Student: The target, a DUF6916 domain-containing protein from Pseudoalteromonas, presents glutamates and an arginine among hydrophobic side chains and exposed backbone. How does an antibody Fv match such mixed chemistry?

Target: MEKVTQELMHSLVGEEVNVFSLQNEQQVGKLEIRKVEKGRIDTEEFSSFSISLIGDPKNQLPQDTYLFKHSAFGEYPMFMSIHDVDKYQIIISRKRNQEVG

Starting design: VH: QVQLVQSGAEVKKPGSSVKVSCKASGGITRYITLSWVRQAPGQGLEYLGYIELEDGDARYNQKFKGRVTITADKSTSTAYMELSSLRSEDTAVYYCARGSSSNAKYGAFKYWGQGTMVTVSS VL: DVVMTQSPLSLPVTLGQPASISCRSSQSLVYEYGVNYLYWFQQRPGQSPRRLIYKAPFRASGVPDRFSGSGSGTDFTLKISRVEAEDVGVYYCMQSLEDPFTFGQGTKLEIK

The predicted pose of the binder on its target:
């Protein structure tokens, strides 16, 4: 079962997550979850959702995969893109459950 | 660390106005919402309204429409609440509270100021 | 306006015993993705309120795990598993789904 779901992340809108470098395991930032939206990819085979995050413009994080930590889900690696000096996005796409066959 | 520092206590006569300030510092600063809540002596909490510092957009509890004005100075991260036509019933501690950087609904009242006592007496 | 009704309004509790506070809203507080816009605040004597619980079950940072929130829709509960002397104060529920935001009347917790 996936630790990070659209429903859980929507419950965390307005709360902060801690961001860790995968390379050296140090905390590199703290970001606020601004909104969670159903993604543009929504087919019979795939679903998606996006997580928009905001941070400190004086501590800009480069586009990369980070380890995200919060007590509600523990730890979860996600790729995060930059959209502005303090705005970030994560898109999660997942294959829908297949029938047993 | 996030702090909300309010202006000092005020003693006012009925019919006058009071303006209370709340300065926010620390934390993520874009799209800050600052809300105002009051508490009469021995009574519960009563919501007055909020403002988004970035846009200057204010929303008010309809109960106070026409008497309360909430404004902001985003360059100093300060909100102001002005209550006019004061009555003895307006004697209360006035708190500011900070929501999330995105929307007052989602991070409601994560941080609170120390409170400002406003006493209205003749 | 959404009316928030707390019970009891006065709650004397023996140290070390559990406490439970009920909050009922005049309309459902559930919105998108099953999220309840219900919060709990604690106000110790002479202090500003502080946030204990957000969005019904989630404990705010720094709040001891003896505090828990539960419920959905119109019926919500704050529980303290073992009351300590520092828990004396007034507890408020609040809804943030509809403008204006509204608080319950408060529940005064005292050590008997």
């Amino acid at each position: 079962m996936e630790k990070v779901t659209q429903e859980l992340m929507h419950s965390l809108v307005g709360e902060e997550v801690n961001v860790f470098s995968l390379q050296n395991e140090q905390q590199v930032g703290k970001l606020e979850i601004r909104k969670v939206e159903k993604g543009r990819i929504d087919t019979e085979e795939f679903s998606s959702f996006s997580i928009s995050l905001i941070g400190d413009p004086k501590n800009q994080l480069p586009q990369d995969t980070y380890l995200f930590k919060h007590s509600a889900f523990g730890e979860y690696p996600m790729f995060m893109s930059i959209h502005d000096v303090d705005k970030y996005q994560i898109i999660i796409s997942r294959k829908r459950n297949q029938e047993v066959g | 660390q996030v702090q909300l520092v309010q202006s000092g206590a005020e003693v006012k006569k009925p019919g006058s106005s009071v303006k209370v300030s709340c300065k926010a510092s620390g934390g993520i600063t874009r799209y800050i919402t600052l809300s105002w809540v009051r508490q009469a002596p021995g009574q519960g909490l009563e919501y007055l309204g909020y403002i988004e510092l970035e846009d200057g957009d204010a929303r008010y509890n309809q109960k106070f429409k026409g008497r309360v004005t909430i404004t902001a100075d985003k360059s100093t991260s300060t909100a102001y609440m002005e209550l006019s036509s004061l009555r003895s019933e307006d004697t209360a501690v006035y708190y500011c509270a900070r929501g999330s950087s995105s929307n007052a609904k989602y991070g409601a009242f994560k941080y609170w100021g120390q409170g400002t006592m406003v006493t209205v007496s003749s | 306006d959404v009316v928030m009704t707390q019970s009891p309004l006065s709650l004397p509790v023996t140290l070390g015993q559990p406490a439970s506070i009920s909050c009922r809203s005049s309309q459902s507080l559930v919105y998108e993705y099953g999220v309840n816009y219900l919060y709990w605040f604690q106000q110790r004597p002479g202090q500003s309120p502080r946030r204990l619980i957000y969005k019904a079950p989630f404990r705010a940072s720094g709040v001891p795990d003896r505090f828990s929130g539960s419920g959905s829709g119109t019926d919500f509960t704050l529980k303290i598993s073992r009351v300590e002397a520092e828990d004396v104060g007034v507890y408020y529920c609040m809804q943030s789904l509809e403008d204006p935001f509204t608080f319950g009347q408060g529940t005064k917790l005292e050590i008997k």

Tutor: At the start, VH lies against the target's strands around Glu32 and Ile54, while VL meets the helix around Ser11. All structures and binding changes here are computed predictions, unconfirmed by measurement. Numbering is sequential along each chain; binder residues carry VH or VL, and the others are the target's.

Student: What does VH Ile28Leu/Ser100Arg do?

Tutor: It is expected to be a much weaker binder, so the start remains the working design. VH Ile28 originally rests against Leu31, Glu32, Ile54 and Gly55, and VH Ser100 against Gly14. The variant cannot be placed reliably, so crowding by arginine is only a guess.

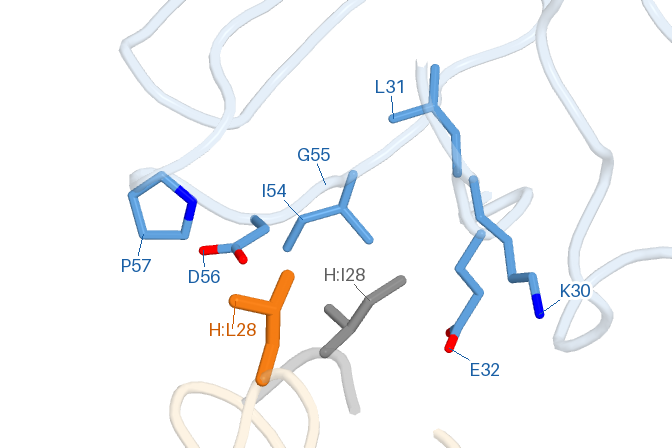
VH Ile28Leu overlaid on the earlier pose near Leu31 and Ile54, with the old side chain gray, the new orange and target residues blue. The close-ups each come from a single predicted structure, whose polar contacts are dashed; only those that persist from model to model count as bonds in the text.

Student: And VL Tyr54Asp?

Tutor: A much weaker binder is expected, with no dependable pose. The tyrosine lies against Glu15, so aspartate plausibly trades aromatic packing for charge repulsion.

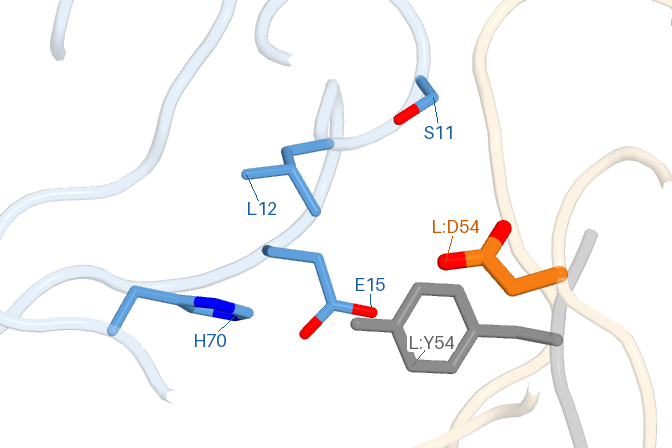
VL Tyr54Asp beside Leu12 and Glu15.

Student: What about VH Ser100Gly/Ser101Lys/Ser102Gly?

Tutor: This design is also expected to be a far weaker binder, and its placement is uncertain. The serines touch Gly14, hydrogen-bond to Glu32 and contact Arg34, respectively. Lysine removes the hydroxyl serving Glu32, and the glycines may loosen CDR-H3.

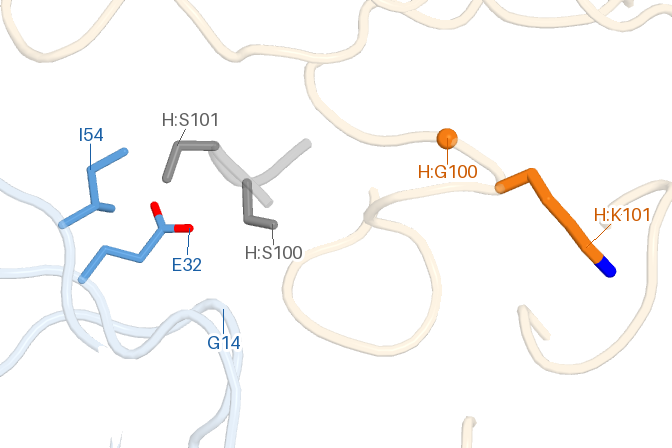
VH Ser100Gly/Ser101Lys overlaid on the earlier pose near Gly14 and Glu32.

Student: Suppose it is VH Ser101Pro/Ser102Tyr.

Tutor: Expect a much weaker binder. No trustworthy pose emerges, but proline lacks both the backbone NH and the hydroxyl that serine can offer Glu32. Tyrosine might also be too bulky beside Arg34.

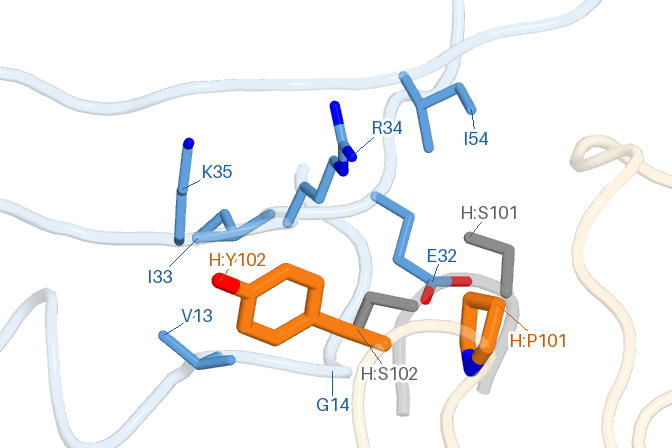
VH Ser101Pro/Ser102Tyr beside Glu32 and Arg34.

Student: How does VH Lys105Arg/Tyr106Asp fare?

Tutor: It is expected to be a stronger binder and becomes the working design. VH position 105 has no stable contact either way, and aspartate touches Val13 as tyrosine does. Elsewhere, VH Arg30 stops packing against Asp86 and leaves the like-charged Lys87. That may ease repulsion, but the local contacts do not explain the gain.

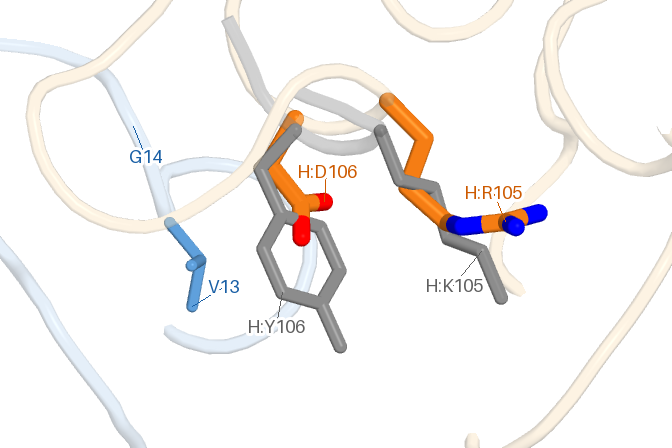
VH Lys105Arg/Tyr106Asp with Val13 and Gly14.

Student: What follows from VL Lys55Phe?

Tutor: The expectation is a much weaker binder, without a settled pose. The lysine hydrogen-bonds to the backbone of Ser11 and Val13, where the helix ends. An ammonium group suits the free carbonyls typical of such a spot, whereas phenylalanine's ring offers no donor.

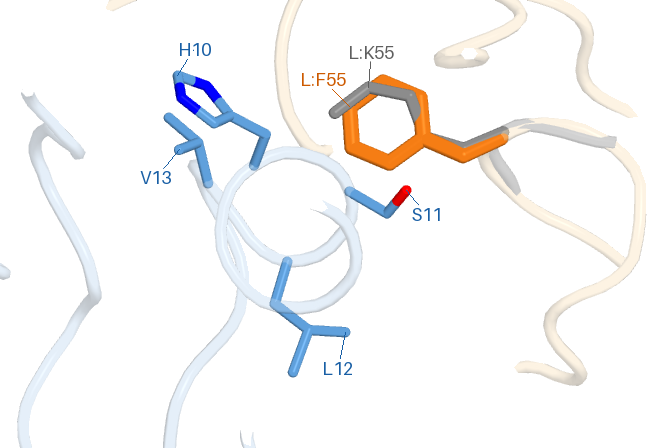
VL Lys55Phe overlaid on the earlier pose near Ser11 and Val13.

Student: And VH Ser101Glu?

Tutor: That is expected to be a weaker binder. Glutamate keeps the backbone hydrogen bond to Glu32, reaches Ile54 and forms a salt bridge with Arg34. However, it replaces the hydroxyl's bond with a negative charge beside Glu32, which apparently outweighs those gains.

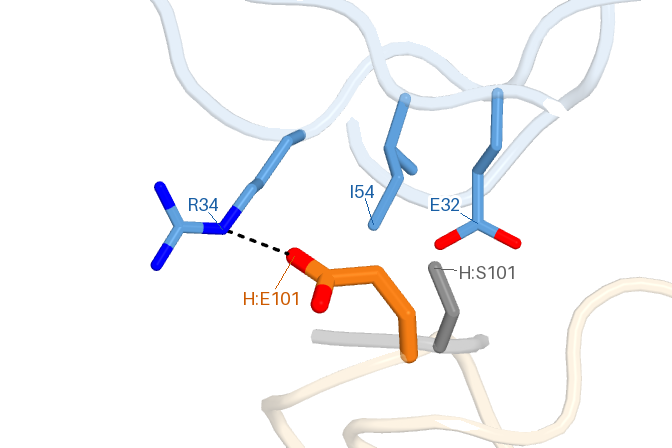
VH Ser101Glu among Glu32, Arg34 and Ile54.

Student: What about VH Tyr31Phe/Asp106Glu?

Tutor: Again a weaker binder is expected. The positions still touch Ile54 and Val13, but contacts shift elsewhere. VH Ile28 gains Glu16 and Asp56, and VH Lys110 trades its bond to Gly14 for a salt bridge with Glu16. VH Ser102 loses Arg34, and VL Lys55 its bond to Ser11. The losses may dominate, though neither substitution can be singled out.

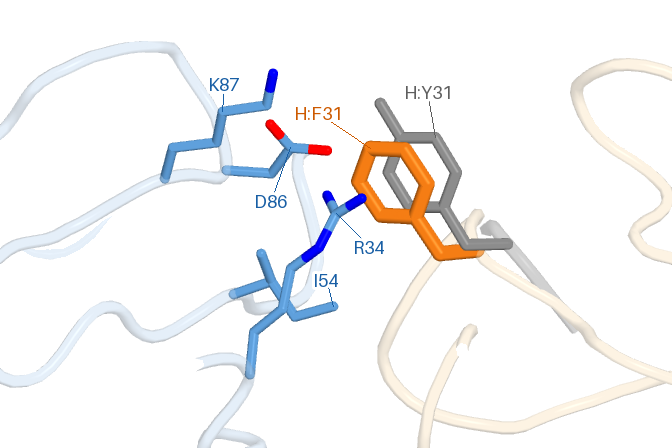
VH Tyr31Phe near Arg34 and Ile54.

Student: Take VH Arg105Lys with VL Ala56Val/Ala60Asn.

Tutor: It is expected to bind about equally well, so the working design stays. Of these residues, only VL Asn60 even grazes the target, at Glu15. VH Lys110 again exchanges Gly14 for Glu16, suggesting that this exchange need not be costly.

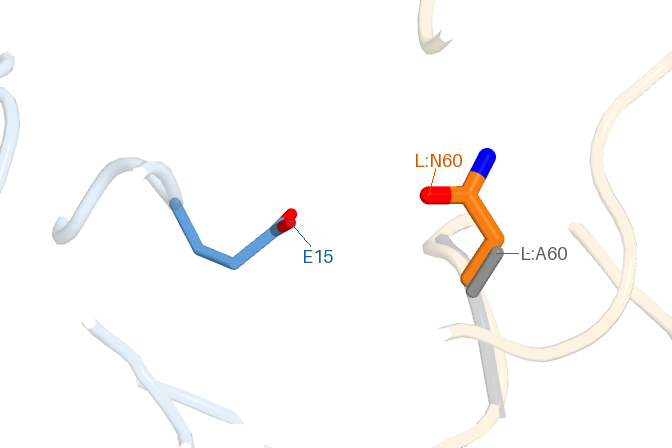
VL Ala60Asn beside Glu15.

Student: How about VH Gly107Arg with VL Tyr54His/Lys55His?

Tutor: This is expected to be a far weaker binder, and its new contacts are unresolved. The histidines may sacrifice tyrosine's packing against Leu12 and Glu15 and lysine's reach to the target backbone. Arginine may not fit where glycine skims Val13, Gly14 and Glu15.

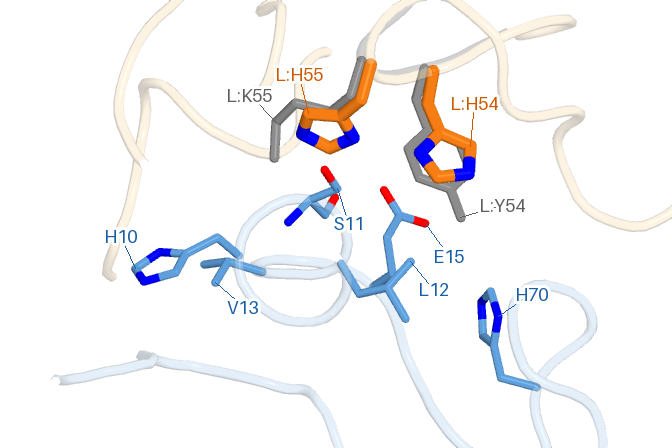
VL Tyr54His/Lys55His overlaid on the earlier pose near Ser11, Val13 and Glu15.

Student: What happens with VH Ser101Lys/Asn103Asp?

Tutor: A much weaker binder is expected. Lysine loses both hydrogen bonds to Glu32 and, despite its complementary charge, lies against Arg34 instead. VH position 103 makes no lasting contact before or after, and VL Val35 loses His10.

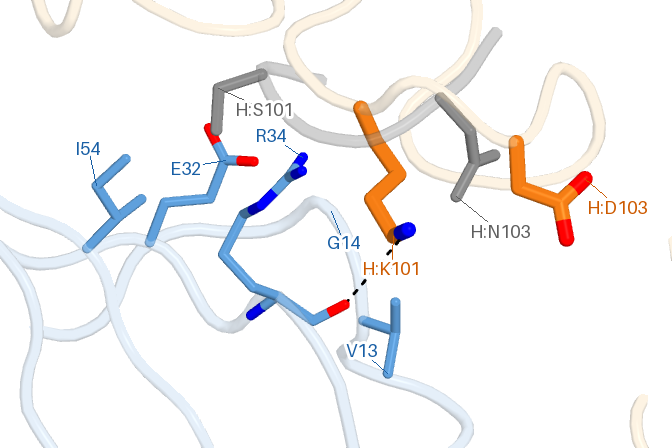
VH Ser101Lys/Asn103Asp with Glu32 and Arg34.

Student: And with VH Gly107Gln/Lys110His?

Tutor: Expect a weaker binder. Glutamine loses glycine's light contacts, while histidine gives up lysine's hydrogen bond to the Gly14 backbone and only brushes Glu15. This time no salt bridge compensates, which may matter.

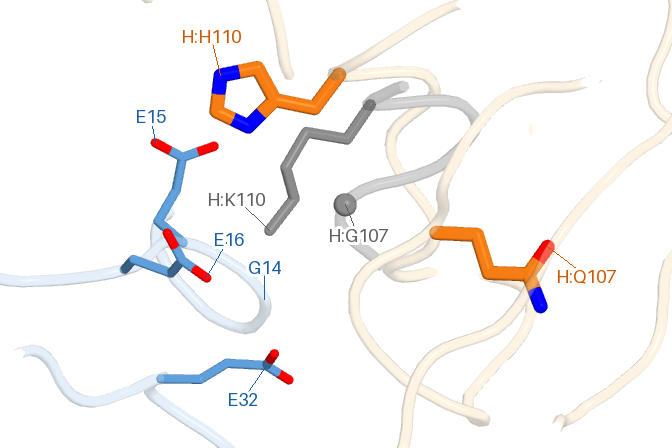
VH Gly107Gln/Lys110His near Gly14 and Glu15.

Student: What does VH Ser101Thr/Asp106Leu give?

Tutor: It is expected to be a much weaker binder. Threonine keeps the backbone bond to Glu32 and touches Arg34, but its hydroxyl makes no bond to Glu32, perhaps because branching turns it away. Leucine still meets Val13, though removing aspartate could contribute too.

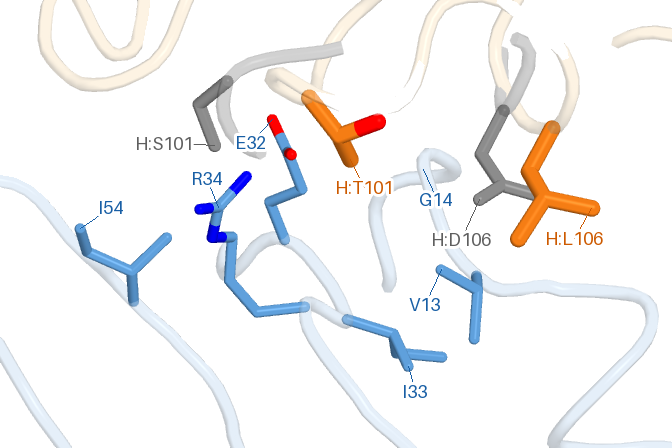
VH Ser101Thr/Asp106Leu with Val13, Glu32 and Arg34.

Student: Consider VH Tyr31Ile/Phe109Leu with VL Val30Leu.

Tutor: A stronger binder is expected, and all three substitutions enter the working design. VH Ile31 touches Ile54 more lightly than tyrosine does, and the other two positions stay off the target. Meanwhile VH Ile28 gains packing against Glu16 and Lys30 and a backbone-to-backbone hydrogen bond with Asp56. CDR-H1 may be seating better, but the credit belongs to the set.

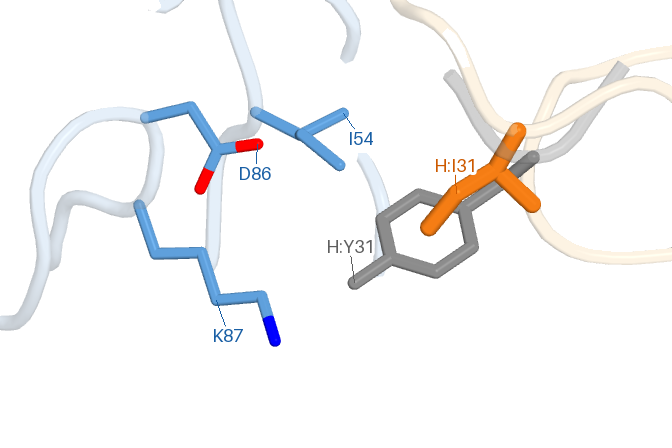
VH Tyr31Ile near Ile54 and Lys87.

Student: And VH Ile32Tyr?

Tutor: It is expected to be a stronger binder and is carried forward. Neither side chain contacts the target consistently, so the contacts leave this unexplained. Support for the loop's shape is one possibility.

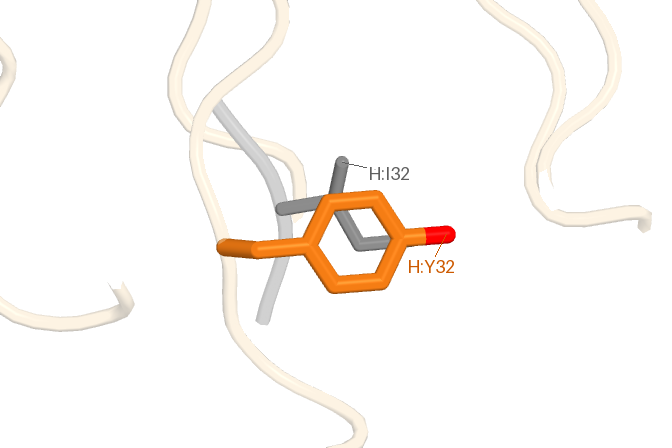
VH Ile32Tyr, with no target residue close enough to draw.

Student: What about VH Ser101Pro alone?

Tutor: That is expected to be a much weaker binder. Proline rests against Glu32 and Ile54 but loses both hydrogen bonds. VH Ser100 also leaves Gly14, and VL Phe58 leaves Ala72. New salt bridges, from VH Arg30 to Asp86 and VH Arg98 to Glu32, apparently cannot compensate.

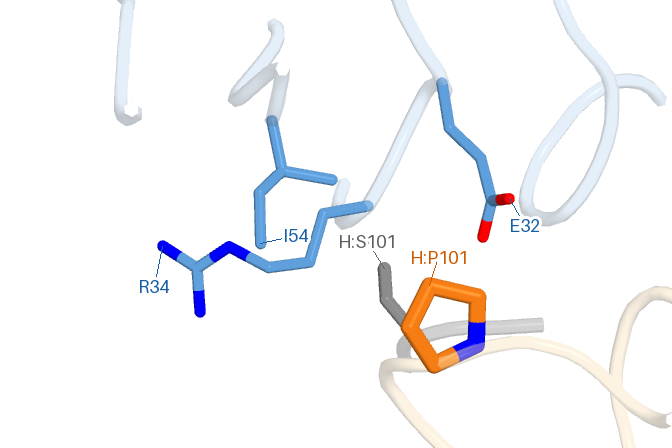
VH Ser101Pro among Glu32, Arg34 and Ile54.

Student: And VL Tyr33Asn/Phe58Thr?

Tutor: A far weaker binder is expected, with no reliable placement. The tyrosine covers Gln6, Glu7 and His10, and the phenylalanine covers Leu8, Ser11 and Ala72. Small polar replacements probably leave much of that helix uncovered.

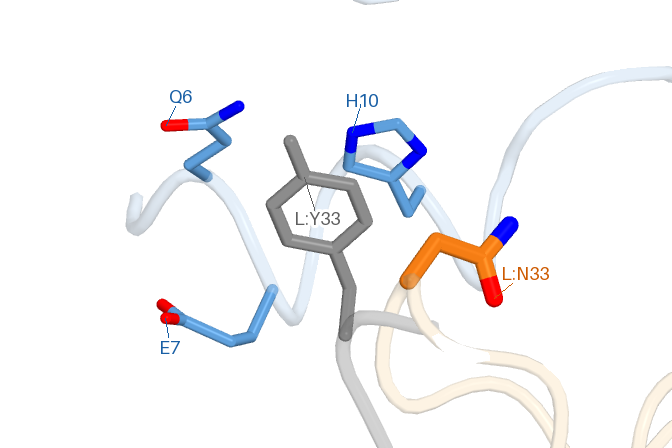
VL Tyr33Asn overlaid on the earlier pose near Gln6, Glu7 and His10.

Student: Which design comes out best overall?

Tutor: The one carrying VH Tyr31Ile/Ile32Tyr/Lys105Arg/Tyr106Asp/Phe109Leu and VL Val30Leu. It is expected to be a much stronger binder than the start, and its interface is modelled with confidence.

Final design: VH: QVQLVQSGAEVKKPGSSVKVSCKASGGITRIYTLSWVRQAPGQGLEYLGYIELEDGDARYNQKFKGRVTITADKSTSTAYMELSSLRSEDTAVYYCARGSSSNARDGALKYWGQGTMVTVSS VL: DVVMTQSPLSLPVTLGQPASISCRSSQSLLYEYGVNYLYWFQQRPGQSPRRLIYKAPFRASGVPDRFSGSGSGTDFTLKISRVEAEDVGVYYCMQSLEDPFTFGQGTKLEIK

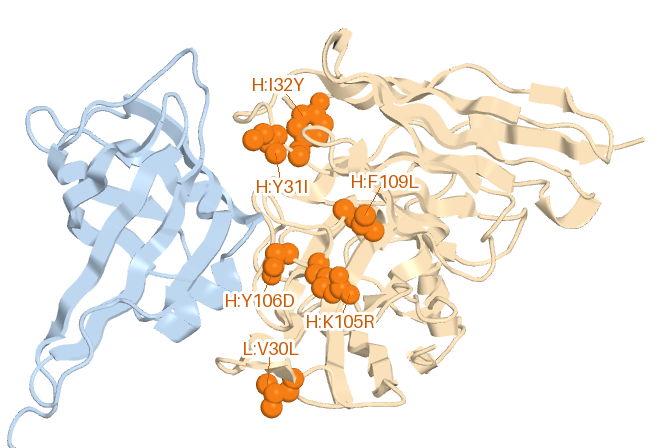
The final complex, with the target pale blue, the binder pale orange and side chains that differ from the start as orange spheres.

Student: So what does this target want from a binder?

Tutor: The predictions favor serine at VH position 101, bonding to Glu32 through both backbone and hydroxyl; every replacement tried comes with weaker predicted binding. They also favor VL Lys55 donating hydrogen bonds at the helix end, and VL Tyr54 against Leu12 and Glu15, the latter also paired with VL Arg51.

Less directly, combined substitutions support aromatic VL Tyr33 and VL Phe58 along the helix, hydrophobic VH Ile28 on the strands, and VH Lys110 reaching Gly14 and Glu32. They also support keeping VH positions 100, 102 and 107 small.

Avoid acidic side chains facing Glu15 or Glu32, and avoid trading the hydrogen bonds of VH Ser101 or VL Lys55 for bulk or charge. The predicted gains come from leaving those anchors intact while changing residues that touch the target lightly or not at all.